# Fitting a minibinder to a mixed polar and hydrophobic surface

The binding site on the DUF5318 domain-containing protein from Ferrimicrobium sets aromatic and aliphatic side chains beside charged groups and exposed backbone. A binder has to cover the oily patches while giving polar atoms partners to replace the water they lose. Here a 64-residue minibinder meets this problem with two helices and the loop between them. All structures and binding outcomes below come from computational prediction, not measurement.

Target sequence: MGEADPRRSRHSSFDGPALDLRLLRARVLGDLRRGNLTPVDVCDADRRLLDAATSFGIALRDACPVCDEAALRHVAYGFGKGLPASGQVVGGLLNDSSMLEVTDLSMCIVEVCTACRWNFLIERRFRR

Starting binder: MKFKNKEEAIEFFKDLQKLSEFFSGPYNYLILLEEFLEYIKGKYEKLYQEAKKAYEELEKKIKQ

Each trial makes one or two swaps in the parent sequence, the best-ranked binder up to that point. Swaps are carried forward only when they improve on it.

## Trial 1: N28T

Binder N28, in helix 2, lies against target F120 and hydrogen-bonds to the backbone of target L121. With threonine here, predicted binding is reduced. T28 bonds to target D44 and touches N119, but the L121 bond is gone, and neighbouring binder Y27 loses target L37 and V42. The shorter, branched side chain probably cannot reach the strand as asparagine does.

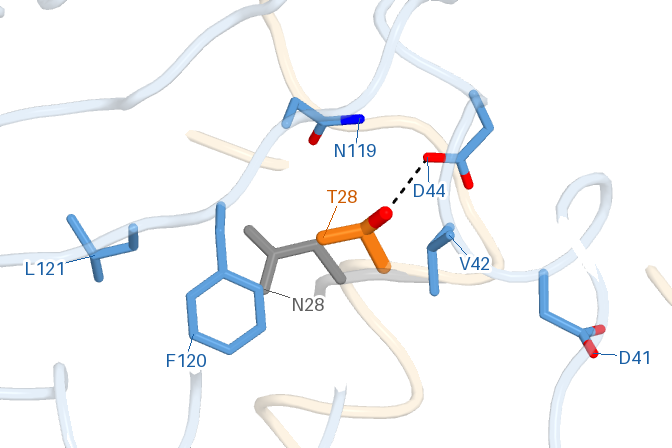
N28T near target D44, N119, F120 and L121, with the old side chain gray, the new one orange and target residues blue. These views use one predicted model apiece and draw its polar contacts as dashes; the discussion ignores those that don't recur across predictions.

## Trial 2: E11I and N28D

Binder E11, in helix 1, only grazes target R124, while binder N28 engages target F120 and the L121 backbone. The double swap ranks far worse. I11 reaches target D104 and F126, but D28 has only marginal contact with target V42 and N119. Aspartate lacks asparagine's side-chain hydrogen-bond donor and brings a charge near target acids. That is a plausible cause, although neither swap is tested alone.

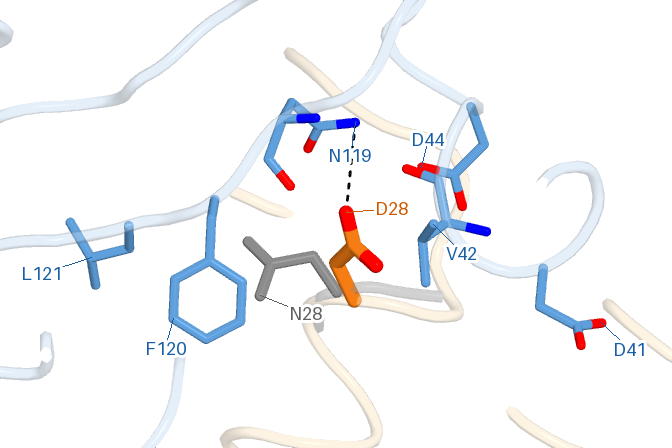
N28D with target V42, D44, N119, F120 and L121.

## Trial 3: F23T

At the end of helix 1, binder F23 rests against target L49 and Y77. Predicted binding is essentially unchanged by threonine, so the parent sequence stays. T23 keeps both contacts and adds a main-chain hydrogen bond to the backbone of target D46, which may offset the loss of the large ring.

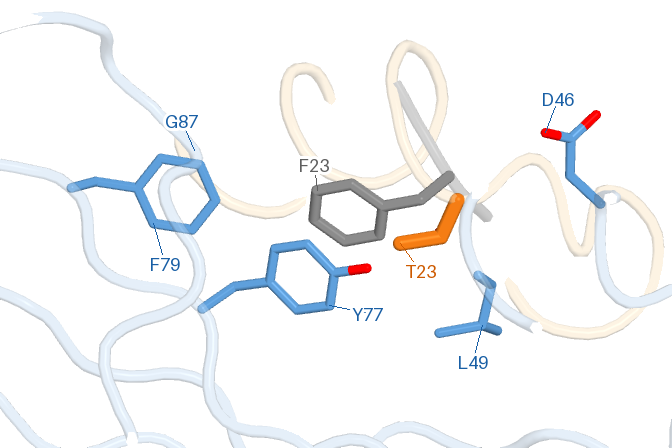
F23T beside target D46, L49 and Y77.

## Trial 4: D15R and G25L

Binder D15, in helix 1, touches target F79, hydrogen-bonds to S106 and forms a salt bridge with R124. In the loop, the backbone of binder G25 bonds to target N119. This variant is predicted to bind far worse. Its placement on the target is too uncertain for new contacts to be described. Arginine could repel target R124, and leucine could crowd the loop, but their effects cannot be separated.

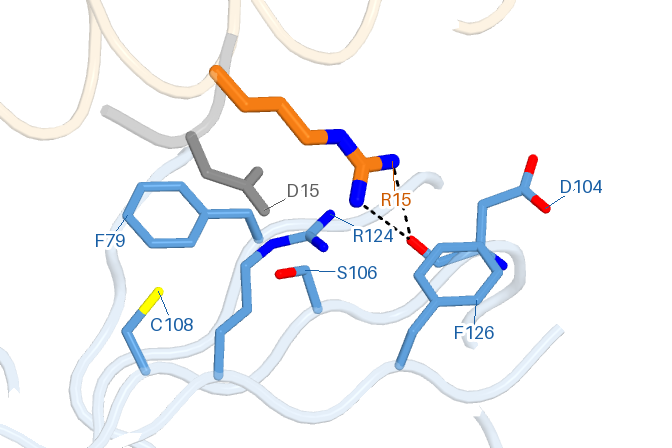
D15R with target F79, S106 and R124.

## Trial 5: K18Y

Binder K18, in helix 1, leans on target F79. Tyrosine gives a lower predicted affinity. Y18 keeps that contact, adds target S86 and G87, and bonds to the S86 backbone, so its local contacts do not explain the result. The cost may lie farther away, where binder N28 trades the backbone of target L121 for that of N119.

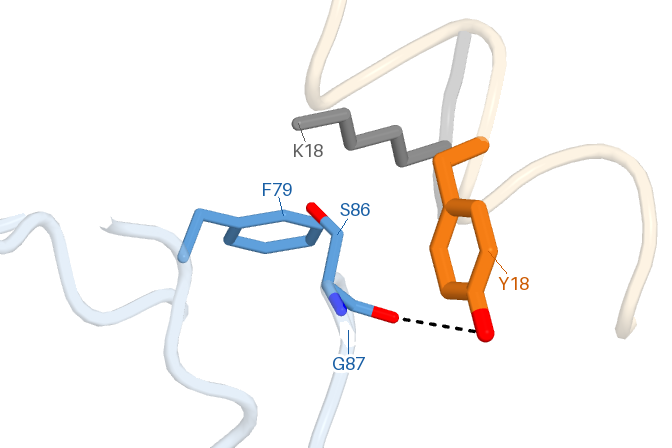
K18Y beside target F79, S86 and G87.

## Trial 6: L19V and E21G

In helix 1, binder L19 contacts target F79, C108 and L121, and the backbone of binder E21 bonds to target R48. The pair of swaps ranks worse. V19 no longer reaches target L121, and G21 loses the R48 bond. Glycine also tends to destabilize helices, though this trial alone cannot assign the loss to either swap.

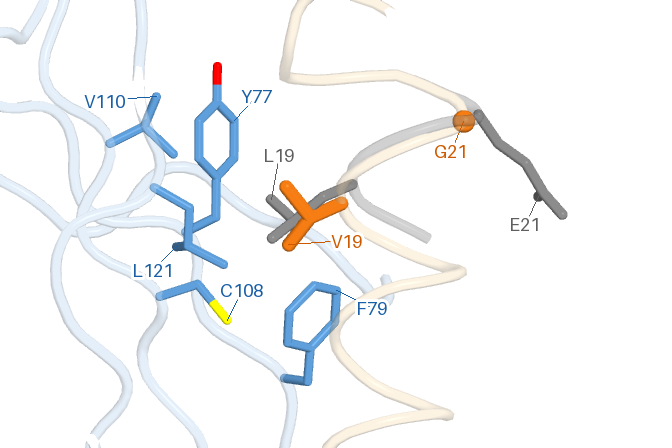
The L19V and E21G variant near target Y77, F79, C108 and L121.

## Trial 7: S24G

Binder S24 sits in the loop, making only glancing contact with target D44 and N119. Predicted binding is improved by glycine, and S24G enters the parent sequence. G24 merely brushes target D44, D46 and L49, so direct contacts do not account for the gain. Having no side chain, glycine may let the loop turn with less strain or crowding.

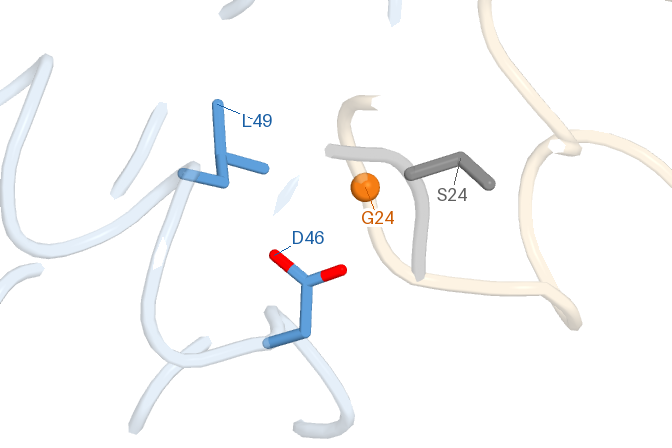
S24G near target D46 and L49.

## Trial 8: D15E

Binder D15 hydrogen-bonds to target S106 and pairs with R124. Lengthening it to glutamate reduces predicted binding. E15 keeps both interactions and touches target F79, yet binder F22 loses its bond to target R48, and binder F23 leaves target Y77 and G87. The extra methylene may displace the helix enough to disturb its far end.

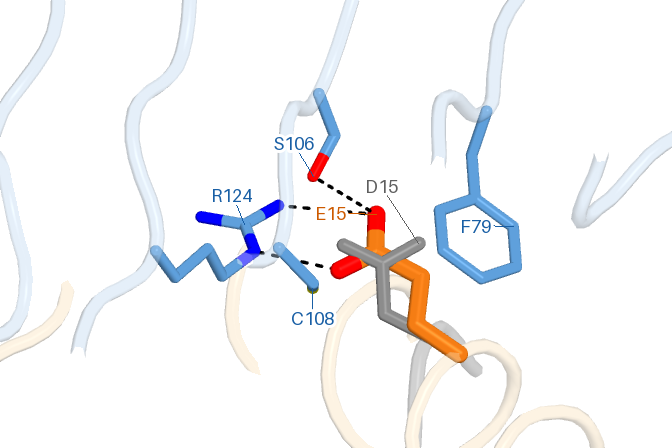
D15E with target F79, S106, C108 and R124.

## Trial 9: F22I and L32I

Binder F22, in helix 1, bonds through its backbone to target R48. Binder L32, in helix 2, nestles among target L21, L24 and L121. With isoleucine at both positions, the design ranks worse. I22 keeps the bond and gains target Y77 and G87, while I32 retains only target L121. Either thinner coverage of the leucines or branching close to the helical backbone could be responsible.

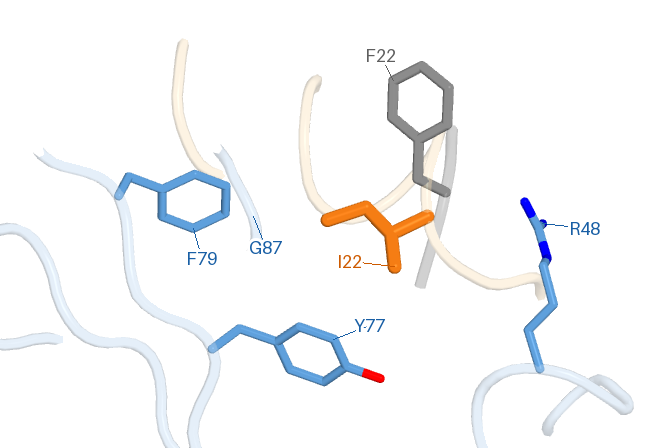
F22I beside target R48, Y77, F79 and G87.

## Trial 10: F22Y

Binder F22, whose backbone bonds to target R48, now gains a ring hydroxyl. Predicted affinity is about the same, and the swap is not kept. Y22 makes the same backbone bond, and the hydroxyl apparently finds no useful partner.

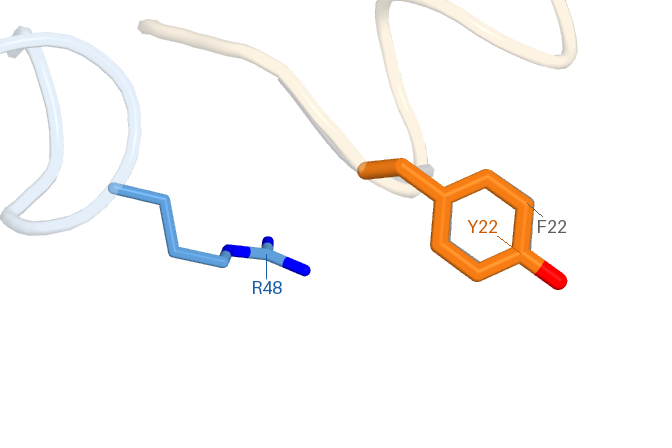
F22Y next to target R48.

## Trial 11: G24Y

Binder G24 lightly touches target D44, D46 and L49 from the loop. Tyrosine greatly reduces predicted binding. Y24 contacts target L121, while binder N28 shifts its bond from the backbone of that residue to target N119, and binder L32 loses target L24. A bulky ring seems to disrupt the seating of helix 2, consistent with glycine outranking serine here.

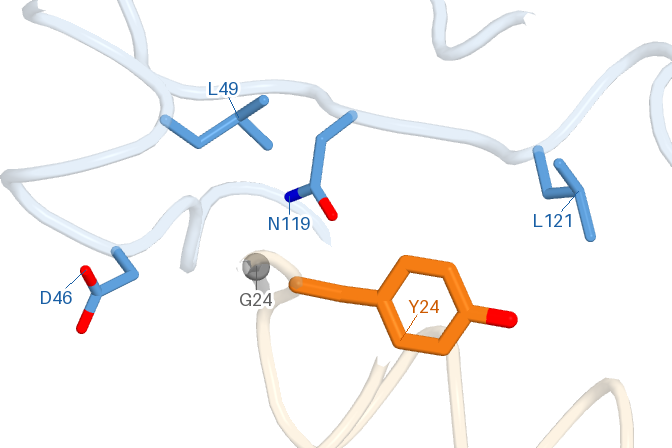
G24Y among target D46, L49, N119 and L121.

## Trial 12: Y27L

Early in helix 2, binder Y27 covers target L37, D41 and V42, and its backbone bonds to target D44. The leucine variant is predicted to bind far worse. L27 keeps only target D41, and the backbone bond from binder F22 to target R48 also disappears. Leucine's short, forked shape may fit poorly here, pulling the nearby backbone away from its partners.

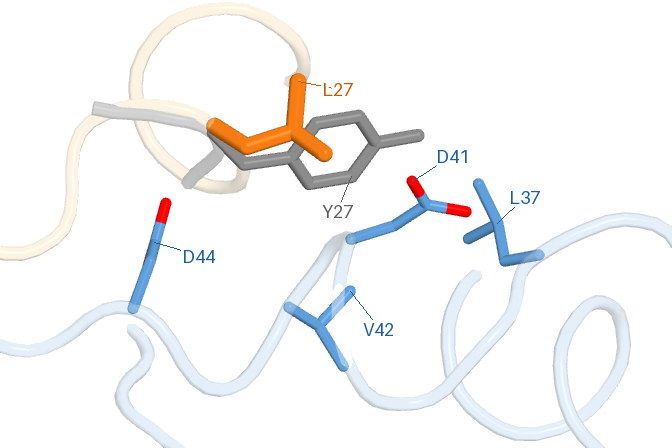
Y27L with target L37, D41, V42 and D44.

## Trial 13: D15E and F22I

Binder D15 engages target S106 and R124, and the backbone of binder F22 bonds to target R48. Together, the swaps lower predicted affinity. E15 keeps its polar partners and adds target F79, while I22 exchanges the R48 bond for contact with target L49 and Y77. D15E was unfavorable alone, and F22I evidently does not rescue it.

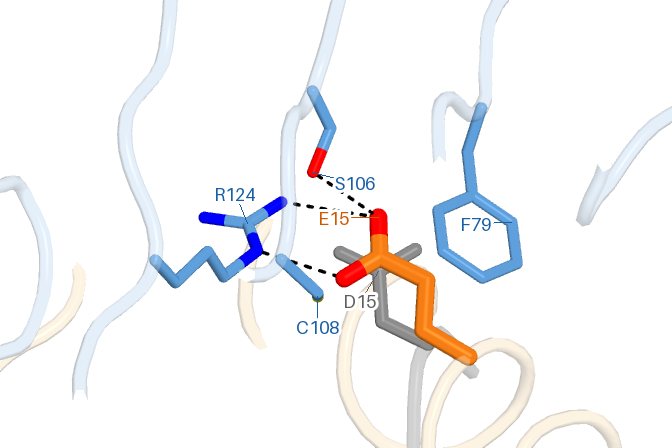
D15E in the double variant, with target F79, S106 and R124.

## Trial 14: F23T and L32I

In the current parent sequence, binder F23 touches target Y77, F79 and G87, and binder L32 touches target L21, L24 and L121. The combination ranks better, and both swaps are carried forward alongside S24G.

T23 contacts target L49 and Y77 and forms a backbone-to-backbone bond with D46. I32 keeps target L21 and L121. Elsewhere, binder F22 gains target G87 but loses its R48 bond, and binder Y27 trades target D41 for V28. F23T was neutral before position 24 became glycine, so the two neighbours may cooperate. However, L32I is never tested alone, and the credit belongs to the pair.

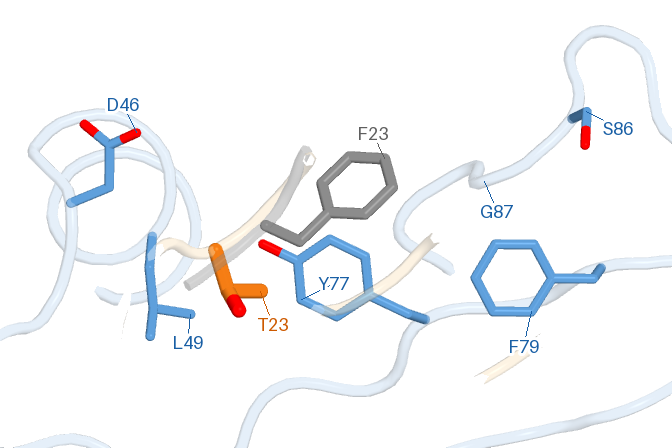
F23T with target D46, L49, Y77, F79 and G87.

## Trial 15: L19F and E35M

Binder L19 fits among target Y77, F79, C108 and L121. Binder E35, in helix 2, touches target L24 and forms a salt bridge with R27. Predicted affinity is much lower after these swaps. F19 contacts only target V110 and L121, M35 keeps target L24 without the salt bridge, and binder T23 loses its bond to target D46. An oversized ring, the missing charge or both may be to blame.

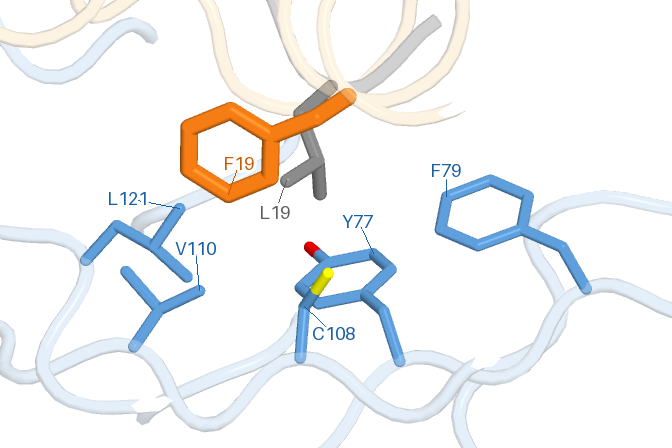
L19F among target Y77, F79, C108, V110 and L121.

## Trial 16: D15E and N28T

Binder D15 contacts target F79, S106 and R124. Binder N28 touches target F120 and bonds to N119 and the L121 backbone. The variant is predicted to bind worse. E15 retains its partners, and T28 keeps target F120 and bonds to the N119 backbone, but the L121 bond is lost. Binder Y27 also leaves target V28 and V42. Each swap was unfavorable alone in an earlier parent sequence, so both probably contribute.

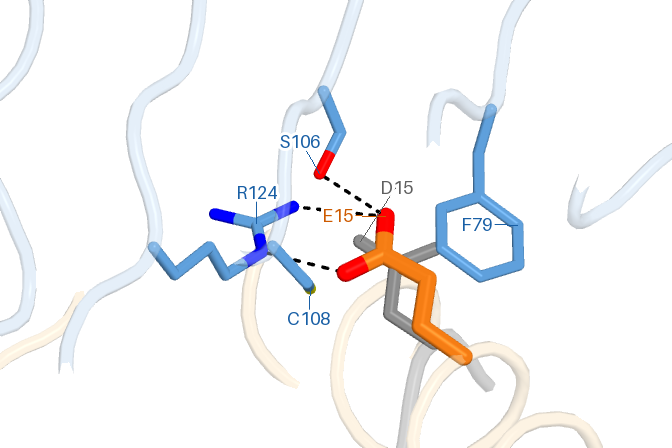
D15E beside target F79, S106, C108 and R124.

## Trial 17: E11S

Binder E11 makes only slight contact with target R124. Serine leaves predicted binding about unchanged and is not adopted. S11 does hydrogen-bond to that arginine, but a bond at the edge of the interface probably gains little over a bond to water.

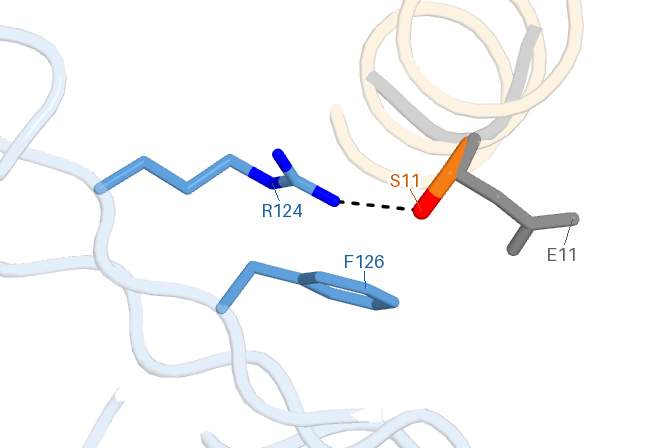
E11S near target R124 and F126.

## Trial 18: L19V

Binder L19, which contacts target Y77, F79, C108 and L121, is now shortened on its own. The design ranks about the same, and leucine stays. V19 loses target L121 but keeps the rest, while binder E7 gains a salt bridge to target R128. This tolerance suggests that E21G caused the loss in trial 6, although the parent sequence has since changed.

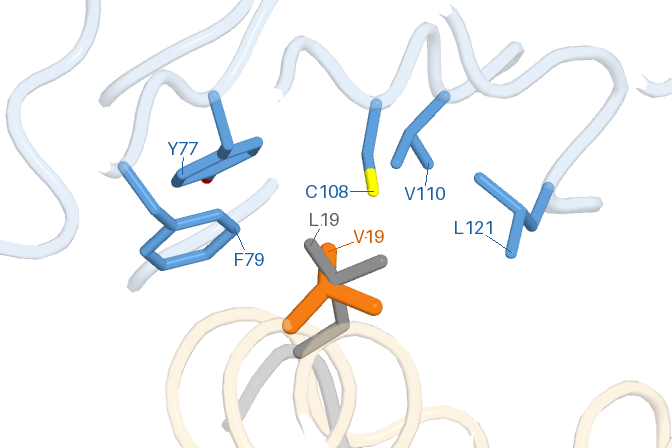
L19V with target Y77, F79, C108 and L121.

## Trial 19: Y27M

Binder Y27 lies against target V28, L37 and V42, with its backbone bonded to target D44. Predicted affinity is roughly unchanged with methionine, so tyrosine remains. M27 trades those hydrophobic contacts for target D41 but preserves the D44 bond. Leucine lost that bond in an earlier parent sequence, which suggests that backbone placement matters more here than an aromatic ring.

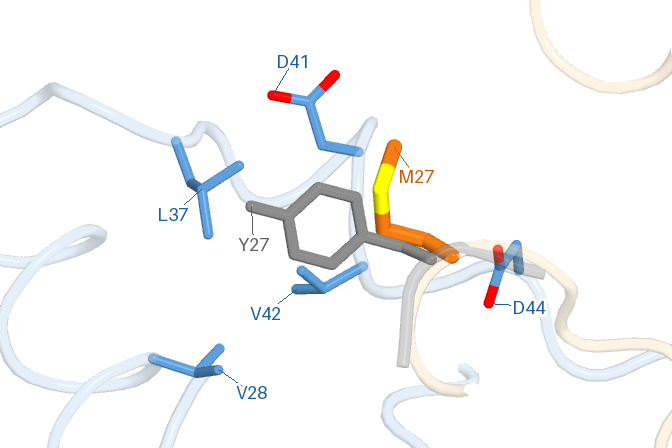
Y27M beside target V28, L37, D41, V42 and D44.

## The resulting design

The best design comes from trial 14 and carries F23T, S24G and L32I. It ranks far better than the starting binder, and its interface is predicted with confidence.

Final sequence: MKFKNKEEAIEFFKDLQKLSEFTGGPYNYLIILEEFLEYIKGKYEKLYQEAKKAYEELEKKIKQ

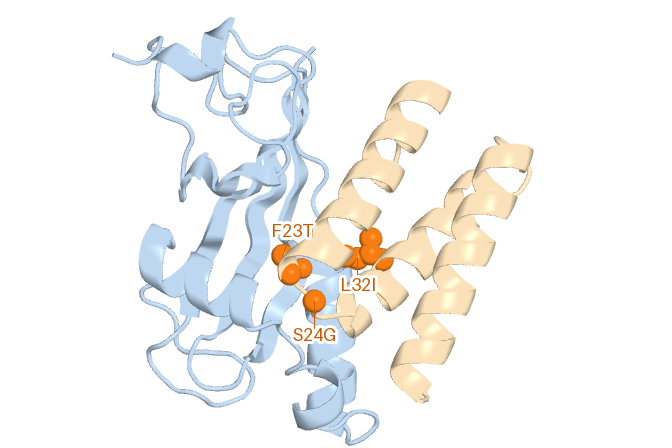
The whole final complex, with the target pale blue, the binder pale orange and the side chains that differ from the start as orange spheres.

## What this target wants from a binder

Along helix 1, the predictions favor a short acid at binder position 15, facing target S106 and R124, and a medium-sized aliphatic residue, leucine or valine, at 19 against target Y77, F79 and C108. Around the turn they favor glycine at 24, with the binder backbone bonding to target D44, D46 and R48. Threonine at 23 is favored together with isoleucine at 32.

On helix 2, the preferred residue at 28 is asparagine, which reaches the backbone of target L121. Position 27 accepts tyrosine or methionine, both of which preserve the bond to target D44. In the final model, binder I31 and I32 cover target V28, L21 and L121, and binder E35 pairs with target R27, though their individual contributions are untested.

The predictions argue against tyrosine at 18 or 24, leucine at 27, threonine at 28 and glutamate at 15. Arginine at 15, phenylalanine at 19, glycine at 21, isoleucine at 22, leucine at 25 and aspartate at 28 are among the swaps that are suspect only from paired changes. Overall, the modelled site favors a compact turn and well-placed backbone hydrogen bonds over added side-chain bulk.